Mutational analysis of an antibody Fv against an Aquiflexum lacus T9SS sorting domain protein

The starting design is an antibody Fv modelled against a T9SS type A sorting domain-containing protein from Aquiflexum lacus, possibly a single domain of it. Structures and binding outcomes alike are computer predictions, not measurements.

Target: REITMYRELPPGEILIYPNPGREESNILVQLSGPGKVEIRIFDATGRLVYEEKEKQEGSFVRNLDLRGLSAGMYQVIVNSGNEVMTGRLVKEE

Starting design: VH: EVQLVESGGGLVQPGGSLRLSCATSGYTFILYRMHWMRQAPGKGLEWVAGIDVFFDYTSYADSVKGRFTISVDKSKNTLYLQMNSLRAEDTAVYYCARARHSVGDGRGKKIDVWGQGTLVTVSS VL: DIQMTQSPSSLSASVGDRVTITCRASQDISKELNWYQQKPGKAPKLLIYYTSNLQSGVPSRFSGSGSGTDYTLTISSLQPEDFATYYCQQAYSYPWTFGAGTKVEIK

Modelled complex:
């Protein structure tokens, strides 16, 4: 179950679910502590399709509305200053 | 169908307390960031508080920090706002609201669903 | 905090008119500007997000533009159902802040 998987997600790790996603997906990020967080998502050509810079009290989830994306692969990068986490999001038709 | 239904508003004395509820349905509650917004009678909109439901991390407007607590009951898919030390300027319709994070050409943060609102009146 | 200055505070218009509402942020908000419509006694409804993107179900007569600190909502041909109050909102940083609103009334 998703909640059980989250409880076992180590600090410095990222989960993207569902993946592949169709109209939506979620980014779940387990941080080791509070800090400034930068989330970037790039398409296969390196074009930025999402950016967020936010001070976070700790671990977070982002519900992504994927309806603005073409089908394909996207690189998710989360930088918290102490750690950099990466993941691959696949958008299906 | 996504639904957000606020309740718990009413008349309260200055210095009093009130707890608002927002019953949610039609979506996976724990995978969203949720917010409370408010609107004083005849006035504009104000952000009050937000919560990352899955992880229970919260944020507050300076005007309510230390007096209001946003929280959730994940088993009931319900968002709460505990309001303490209420003041006349807290009088407003309170809305719960769901945030999404759009990507691509229309990237960014948006509030895509609002509840109907519940009125809080702080008056002696 | 980012202050949002919205103008005009109110306007009177006729069905079919082109209506323009402006919103200025106290700092660059990188196009993270949303527009909401609110009718009396109802909750706000999202119209436009990230400056120019229409929310699903919003008629194409609504459009948005802008960058940096200056943003505009345009209704190309005002309809009877468009008489409402409109709010801009920056989503760049917390606290999220709104303009004071523009009431669009029947002339």
């Amino acid at each position: 179950r998703e909640i059980t998987m989250y409880r076992e997600l180590p600090p410095g790790e990222i989960l993207i679910y569902p993946n592949p996603g169709r109209e939506e997906s979620n980014i779940l990020v387990q941080l080791s502590g509070p800090g400034k967080v930068e989330i970037r998502i790039f398409d296969a050509t390196g074009r930025l399709v999402y950016e967020e810079k936010e001070k976070q009290e700790g671990s977070f989830v982002r519900n992504l509305d994927l309806r603005g994306l073409s089908a394909g692969m996207y690189q998710v990068i989360v930088n918290s200053g102490n750690e950099v986490m990466t993941g691959r999001l696949v958008k299906e038709e | 169908e996504v639904q957000l239904v606020e309740s718990g508003g009413g008349l309260v004395q200055p210095g009093g307390s009130l707890r608002l509820s927002c019953a949610t349905s039609g979506y996976t509650f724990i995978l969203y960031r949720m917010h409370w917004m408010r609107q004083a009678p005849g006035k504009g909109l104000e952000w009050v508080a937000g919560i990352d439901v899955f992880f229970d991390y919260t944020s507050y407007a300076d005007s309510v920090k230390g007096r209001f607590t946003i929280s959730v009951d994940k088993s009931k898919n319900t968002l709460y706002l505990q309001m303490n030390s209420l003041r006349a300027e807290d009088t407003a319709v309170y809305y719960c609201a769901r945030a999404r994070h759009s990507v691509g050409d229309g990237r960014g943060k948006k509030i895509d669903v609002w509840g109907q609102g519940t009125l809080v009146t702080v008056s002696s | 905090d980012i202050q949002m200055t919205q103008s005009p505070s109110s306007l009177s218009a006729s069905v079919g008119d082109r209506v323009t509402i402006t919103c200025r942020a106290s700092q660059d908000i990188s196009k993270e500007l949303n527009w909401y419509q609110q009718k009396p006694g109802k909750a706000p409804k999202l119209l436009i997000y990230y400056t120019s993107n229409l929310q699903s179900g919003v008629p194409s007569r609504f459009s948005g533009s802008g960058s940096g600190t200056d943003y505009t909502l345009t209704i190309s041909s005002l309809q009877p159902e468009d008489f409402a109050t409109y709010y801009c909102q920056q989503a760049y940083s917390y606290p999220w802040t709104f303009g004071a609103g523009t009431k669009v009334e029947i002339k």

Numbering is sequential along each chain. Binder residues are marked VH or VL, and unmarked residues are the target's. Initially, VH supplies the contacts. CDR-H1 meets E24, N26 and N63, CDR-H2 lays aromatic rings over L28 and residues 57–61, and CDR-H3 forms backbone hydrogen bonds with V49, N63 and D65.

Trial 1. VH R107Y replaces a CDR-H3 arginine that rests against Y50 and hydrogen-bonds to the L48 backbone. Predicted affinity increases greatly, and the variant becomes the running best. The tyrosine gives up the hydrogen bond but lies along V49, Y50 and E51. A flat, rigid ring probably covers this strand better than a flexible, charged chain.

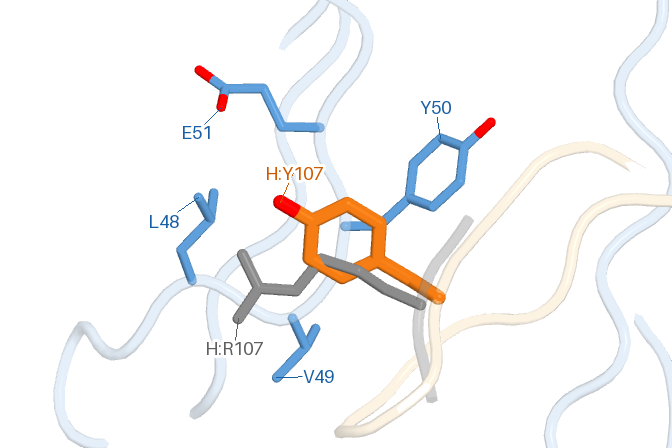
VH R107Y beside L48, V49, Y50 and E51, with the old side chain gray, the new one orange and target residues blue. Dashes in these pictures mark polar contacts in a single prediction; the text follows the consensus of the predictions, so the two can differ.

Trial 2. VH Y32D/F54L changes a CDR-H1 tyrosine that hydrogen-bonds to E24 and N63, and a CDR-H2 phenylalanine that contacts I3, R7 and L28. The variant is predicted to bind far more weakly and is dropped. It has no reliable placement on the target. Aspartate might be repelled by E24, and leucine offers less surface than phenylalanine, but their effects cannot be separated.

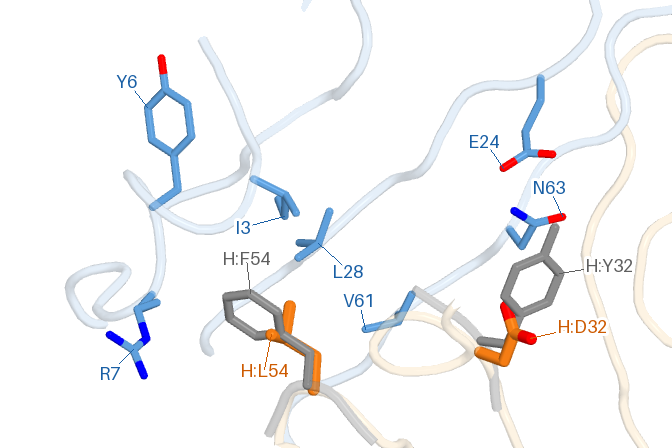
VH Y32D/F54L laid onto the earlier design's pose, with I3, Y6, R7, E24, L28, V61 and N63.

Trial 3. VH L31N/R100I alters a CDR-H1 leucine lying against I3, N26 and L28, and a CDR-H3 arginine that forms salt bridges with E24 and D65, hydrogen-bonds to N63 and sits near R67. The pair is predicted to strengthen binding and is carried forward. VH N31 hydrogen-bonds to Y17 and stays against N26, while VH I100 only grazes N63 and D65. The new polar contact may help, as may removing a positive charge beside R67. Neither mutation is isolated, but the salt bridges appear dispensable.

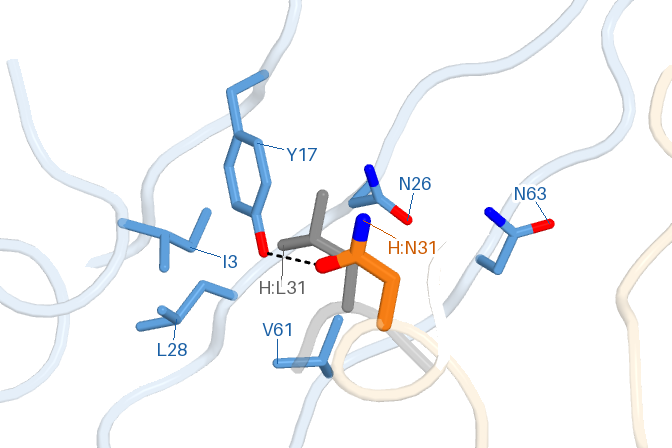
VH L31N with I3, Y17, N26, L28, V61 and N63.

Trial 4. VH I30W/Y32Q replaces an isoleucine touching I3 and the tyrosine bonded to E24 and N63. Predicted affinity is essentially unchanged, so the running best stands. The tryptophan still contacts I3, and the glutamine keeps a hydrogen bond to N63 but none to E24. Unless the two changes offset each other, N63 seems the more important partner.

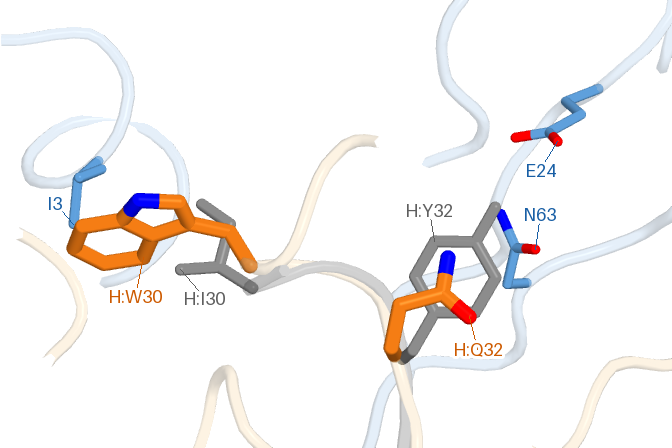
VH I30W/Y32Q with I3, E24 and N63.

Trial 5. VH F55L exchanges a CDR-H2 ring that contacts L28, Q30, S59, F60 and V61. The variant ranks worse and is not kept. Leucine retains F60 and V61 and gains Y6 but loses the other contacts, and VH N31 separates from Y17. The broader ring is probably needed to span the two target strands.

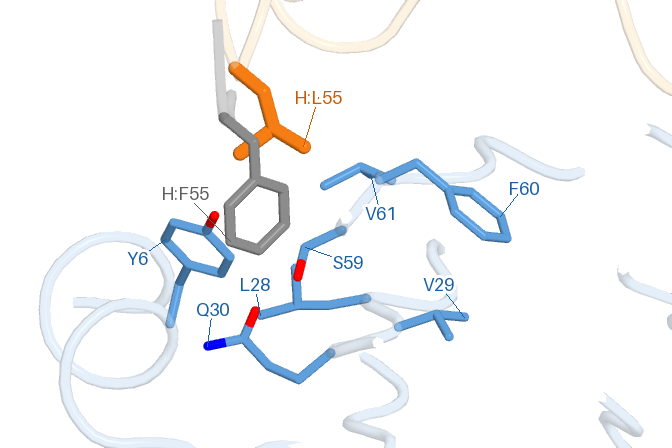
VH F55L with Y6, L28, V29, Q30, S59, F60 and V61.

Trial 6. VH N31M/Y107H changes the asparagine bonded to Y17 and the tyrosine covering V49, Y50 and E51. This combination is predicted to destabilize the complex considerably and is discarded. Methionine contacts only N26, whereas histidine touches the same residues as the tyrosine. Loss of the Y17 bond is a plausible cause, though the smaller, more polar ring may share responsibility.

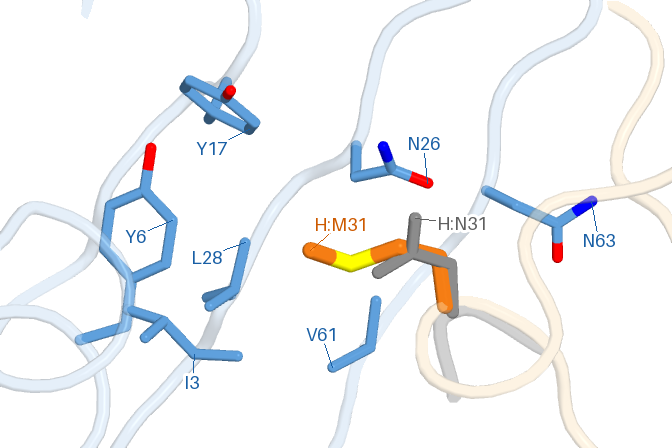
VH N31M with I3, Y6, Y17, N26, L28, V61 and N63.

Trial 7. VH Y32N with VL Y50K alters the tyrosine bonded to E24 and N63 and a CDR-L2 tyrosine hydrogen-bonded to E51. Predicted affinity decreases sharply, and the running best is retained. The variant's binding mode is uncertain. Asparagine, being shorter than glutamine, may fail to reach N63, but the lysine could also account for the loss.

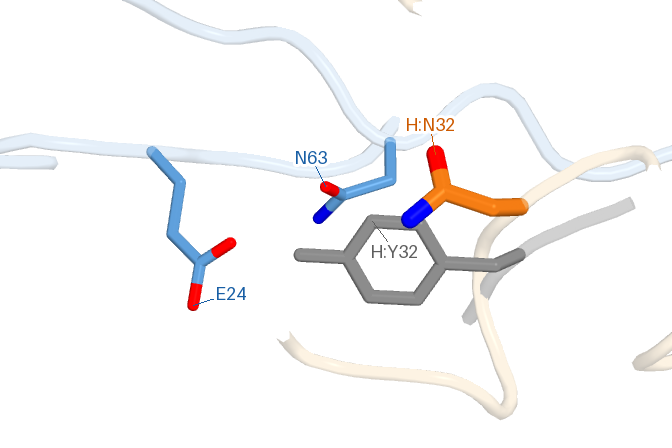
VH Y32N with E24 and N63.

Trial 8. VH A99E with VL E32Y changes a CDR-H3 alanine with no persistent target contact and a CDR-L1 glutamate that hydrogen-bonds to the K53 backbone. The variant is predicted to bind more tightly and becomes the running best. VH E99 also stays off the target, and VL Y32 keeps the K53 bond. VH R33 gains a salt bridge with E54, while VL Y50 loses its bond to E51. Removing a negative charge near the acidic E51, E52 and E54 may help, although an indirect effect of VH E99 is also possible.

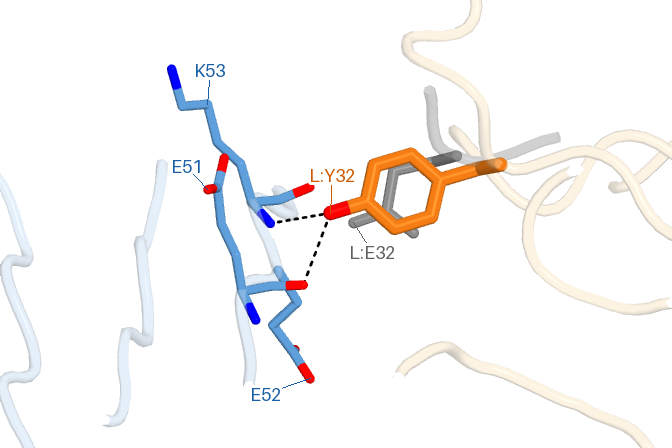
VL E32Y with E51, E52 and K53.

Trial 9. VH D105E lengthens a CDR-H3 side chain that forms a salt bridge with R47. The variant ranks about level with the running best and is not adopted. The glutamate holds no lasting contact, suggesting that this salt bridge contributes little.

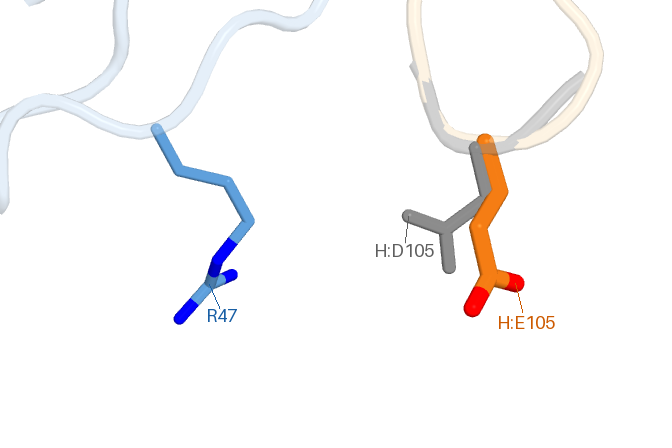
VH D105E with R47.

Trial 10. VH H101E/V103H replaces a histidine lying against Y50 and R62 and a valine set among V49, Y50, L64 and L69. Both also make backbone hydrogen bonds to the target, with N63 or D65. The pair is predicted to weaken binding and is dropped. The Fv adopts a different pose, in which the glutamate brushes R88 and the histidine N19. A polar ring probably fits the valine's hydrophobic site poorly, though either mutation could displace the loop.

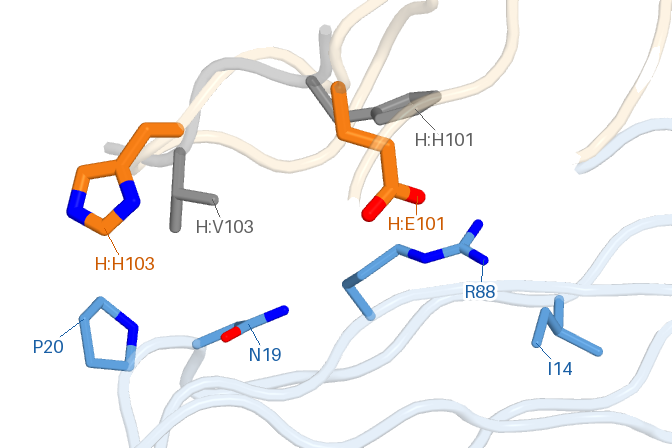
VH H101E/V103H, with the old binder laid onto the new pose, near I14, N19, P20 and R88.

Trial 11. VH Y32W enlarges the ring whose hydroxyl bonds to E24 and N63. It ranks far worse, leaving the running best in place. Tryptophan still rests on N63 but makes neither hydrogen bond, and VL Y32 loses its bond to K53. Together with the tolerated glutamine, this suggests that the position needs a polar group reaching N63 more than it needs aromatic bulk.

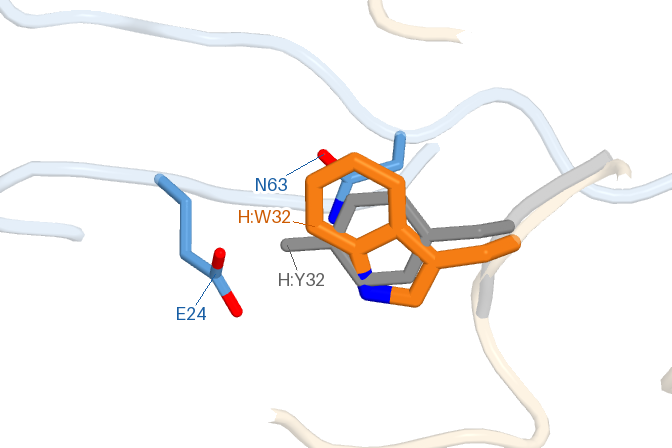
VH Y32W with E24 and N63.

Trial 12. VH Y107G removes the side chain covering V49, Y50 and E51. Predicted affinity decreases, and the tyrosine is retained. Glycine makes no consistent contact, and VL Y32 again loses K53. Lost coverage of the strand is the likely cause, in agreement with trial 1.

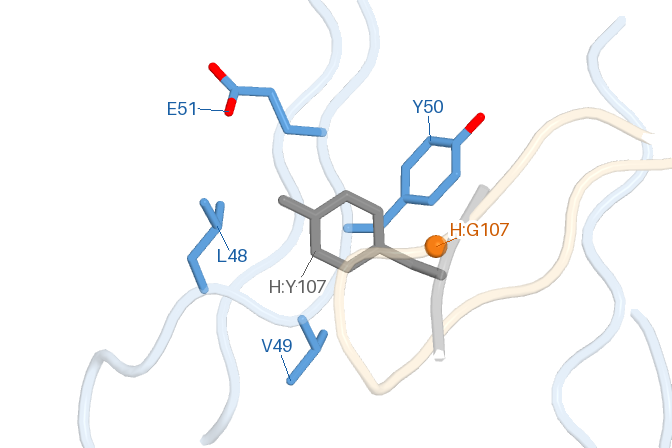
VH Y107G with L48, V49, Y50 and E51.

Trial 13. VH G104S adds a side chain to the CDR-H3 glycine whose backbone hydrogen-bonds to that of V49. The mutation is predicted to destabilize the complex and is not kept. Serine instead bonds to the R67 backbone and contacts G68 and L69, while VH V103 loses V49 and VH Y107 loses V49 and Y50. Glycine probably permits a loop conformation that side chains disfavor.

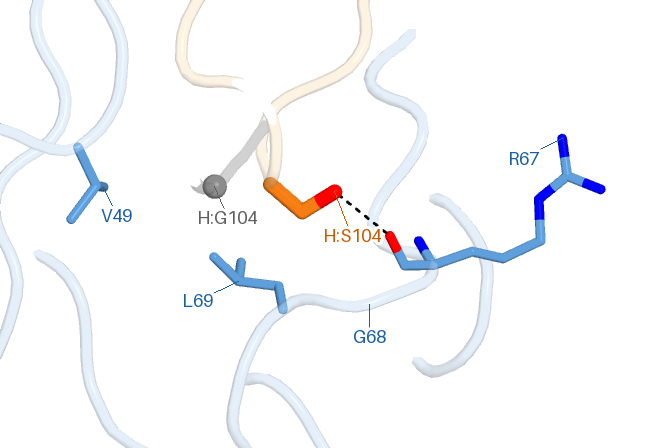
VH G104S with V49, R67, G68 and L69.

Trial 14. VH G104D with VL Y94M changes the same glycine and a CDR-L3 tyrosine that only skims E54. The variant is predicted to bind much more weakly and is discarded. The pose changes, and neither new residue keeps a target contact. This fits a need for glycine, although the methionine's share is unknown.

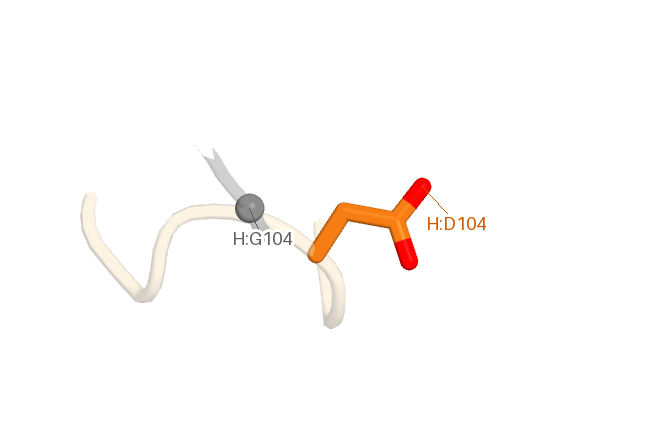
VH G104D, with the old binder laid onto the new pose and no target residue close enough to be drawn.

Trial 15. VH G104S/G108L replaces both the glycine bonded to V49 and another that lightly touches Y50. It ranks far worse, and the running best is unchanged. The pose shifts, serine again meets R67, G68 and L69, and leucine only grazes Y50. The loss exceeds that of VH G104S alone, so the leucine appears to add a penalty, perhaps by restricting the loop.

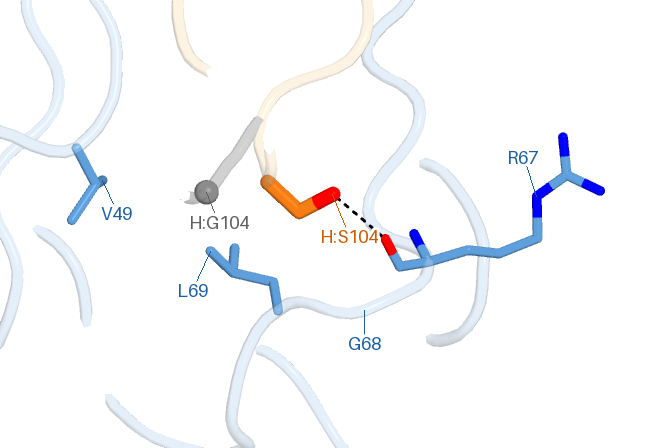
VH G104S with V49, R67, G68 and L69.

The best design overall is that of trial 8, carrying VH L31N/A99E/R100I/R107Y and VL E32Y. It is predicted to bind far more tightly than the start, and its interface is modelled with confidence.

Final design: VH: EVQLVESGGGLVQPGGSLRLSCATSGYTFINYRMHWMRQAPGKGLEWVAGIDVFFDYTSYADSVKGRFTISVDKSKNTLYLQMNSLRAEDTAVYYCAREIHSVGDGYGKKIDVWGQGTLVTVSS VL: DIQMTQSPSSLSASVGDRVTITCRASQDISKYLNWYQQKPGKAPKLLIYYTSNLQSGVPSRFSGSGSGTDYTLTISSLQPEDFATYYCQQAYSYPWTFGAGTKVEIK

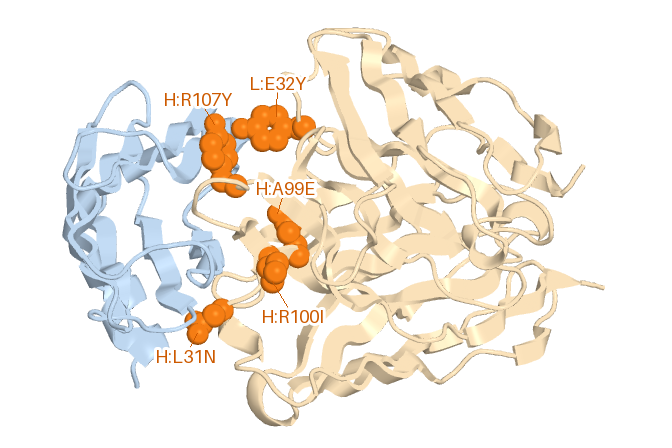
The final complex, with the target pale blue, the binder pale orange and side chains that differ from the start as orange spheres.

The predictions favor a CDR-H3 whose backbone pairs with V49, N63 and D65, with glycine at VH 104 and tyrosine at VH 107 covering V49 to E51. They also favor phenylalanine at VH 55 across L28 and V61, and a hydrogen-bonding side chain at VH 32 long enough to reach N63. Paired mutations give less direct support for asparagine at VH 31 facing Y17, phenylalanine at VH 54, histidine at VH 101, a small hydrophobic residue at VH 103 and tyrosine at VL 32. Salt bridges from VH 100 and VH 105 appear optional. The changes to avoid are tryptophan at VH 32, loss of the rings at VH 55 or VH 107, and side chains at VH 104 and probably VH 108.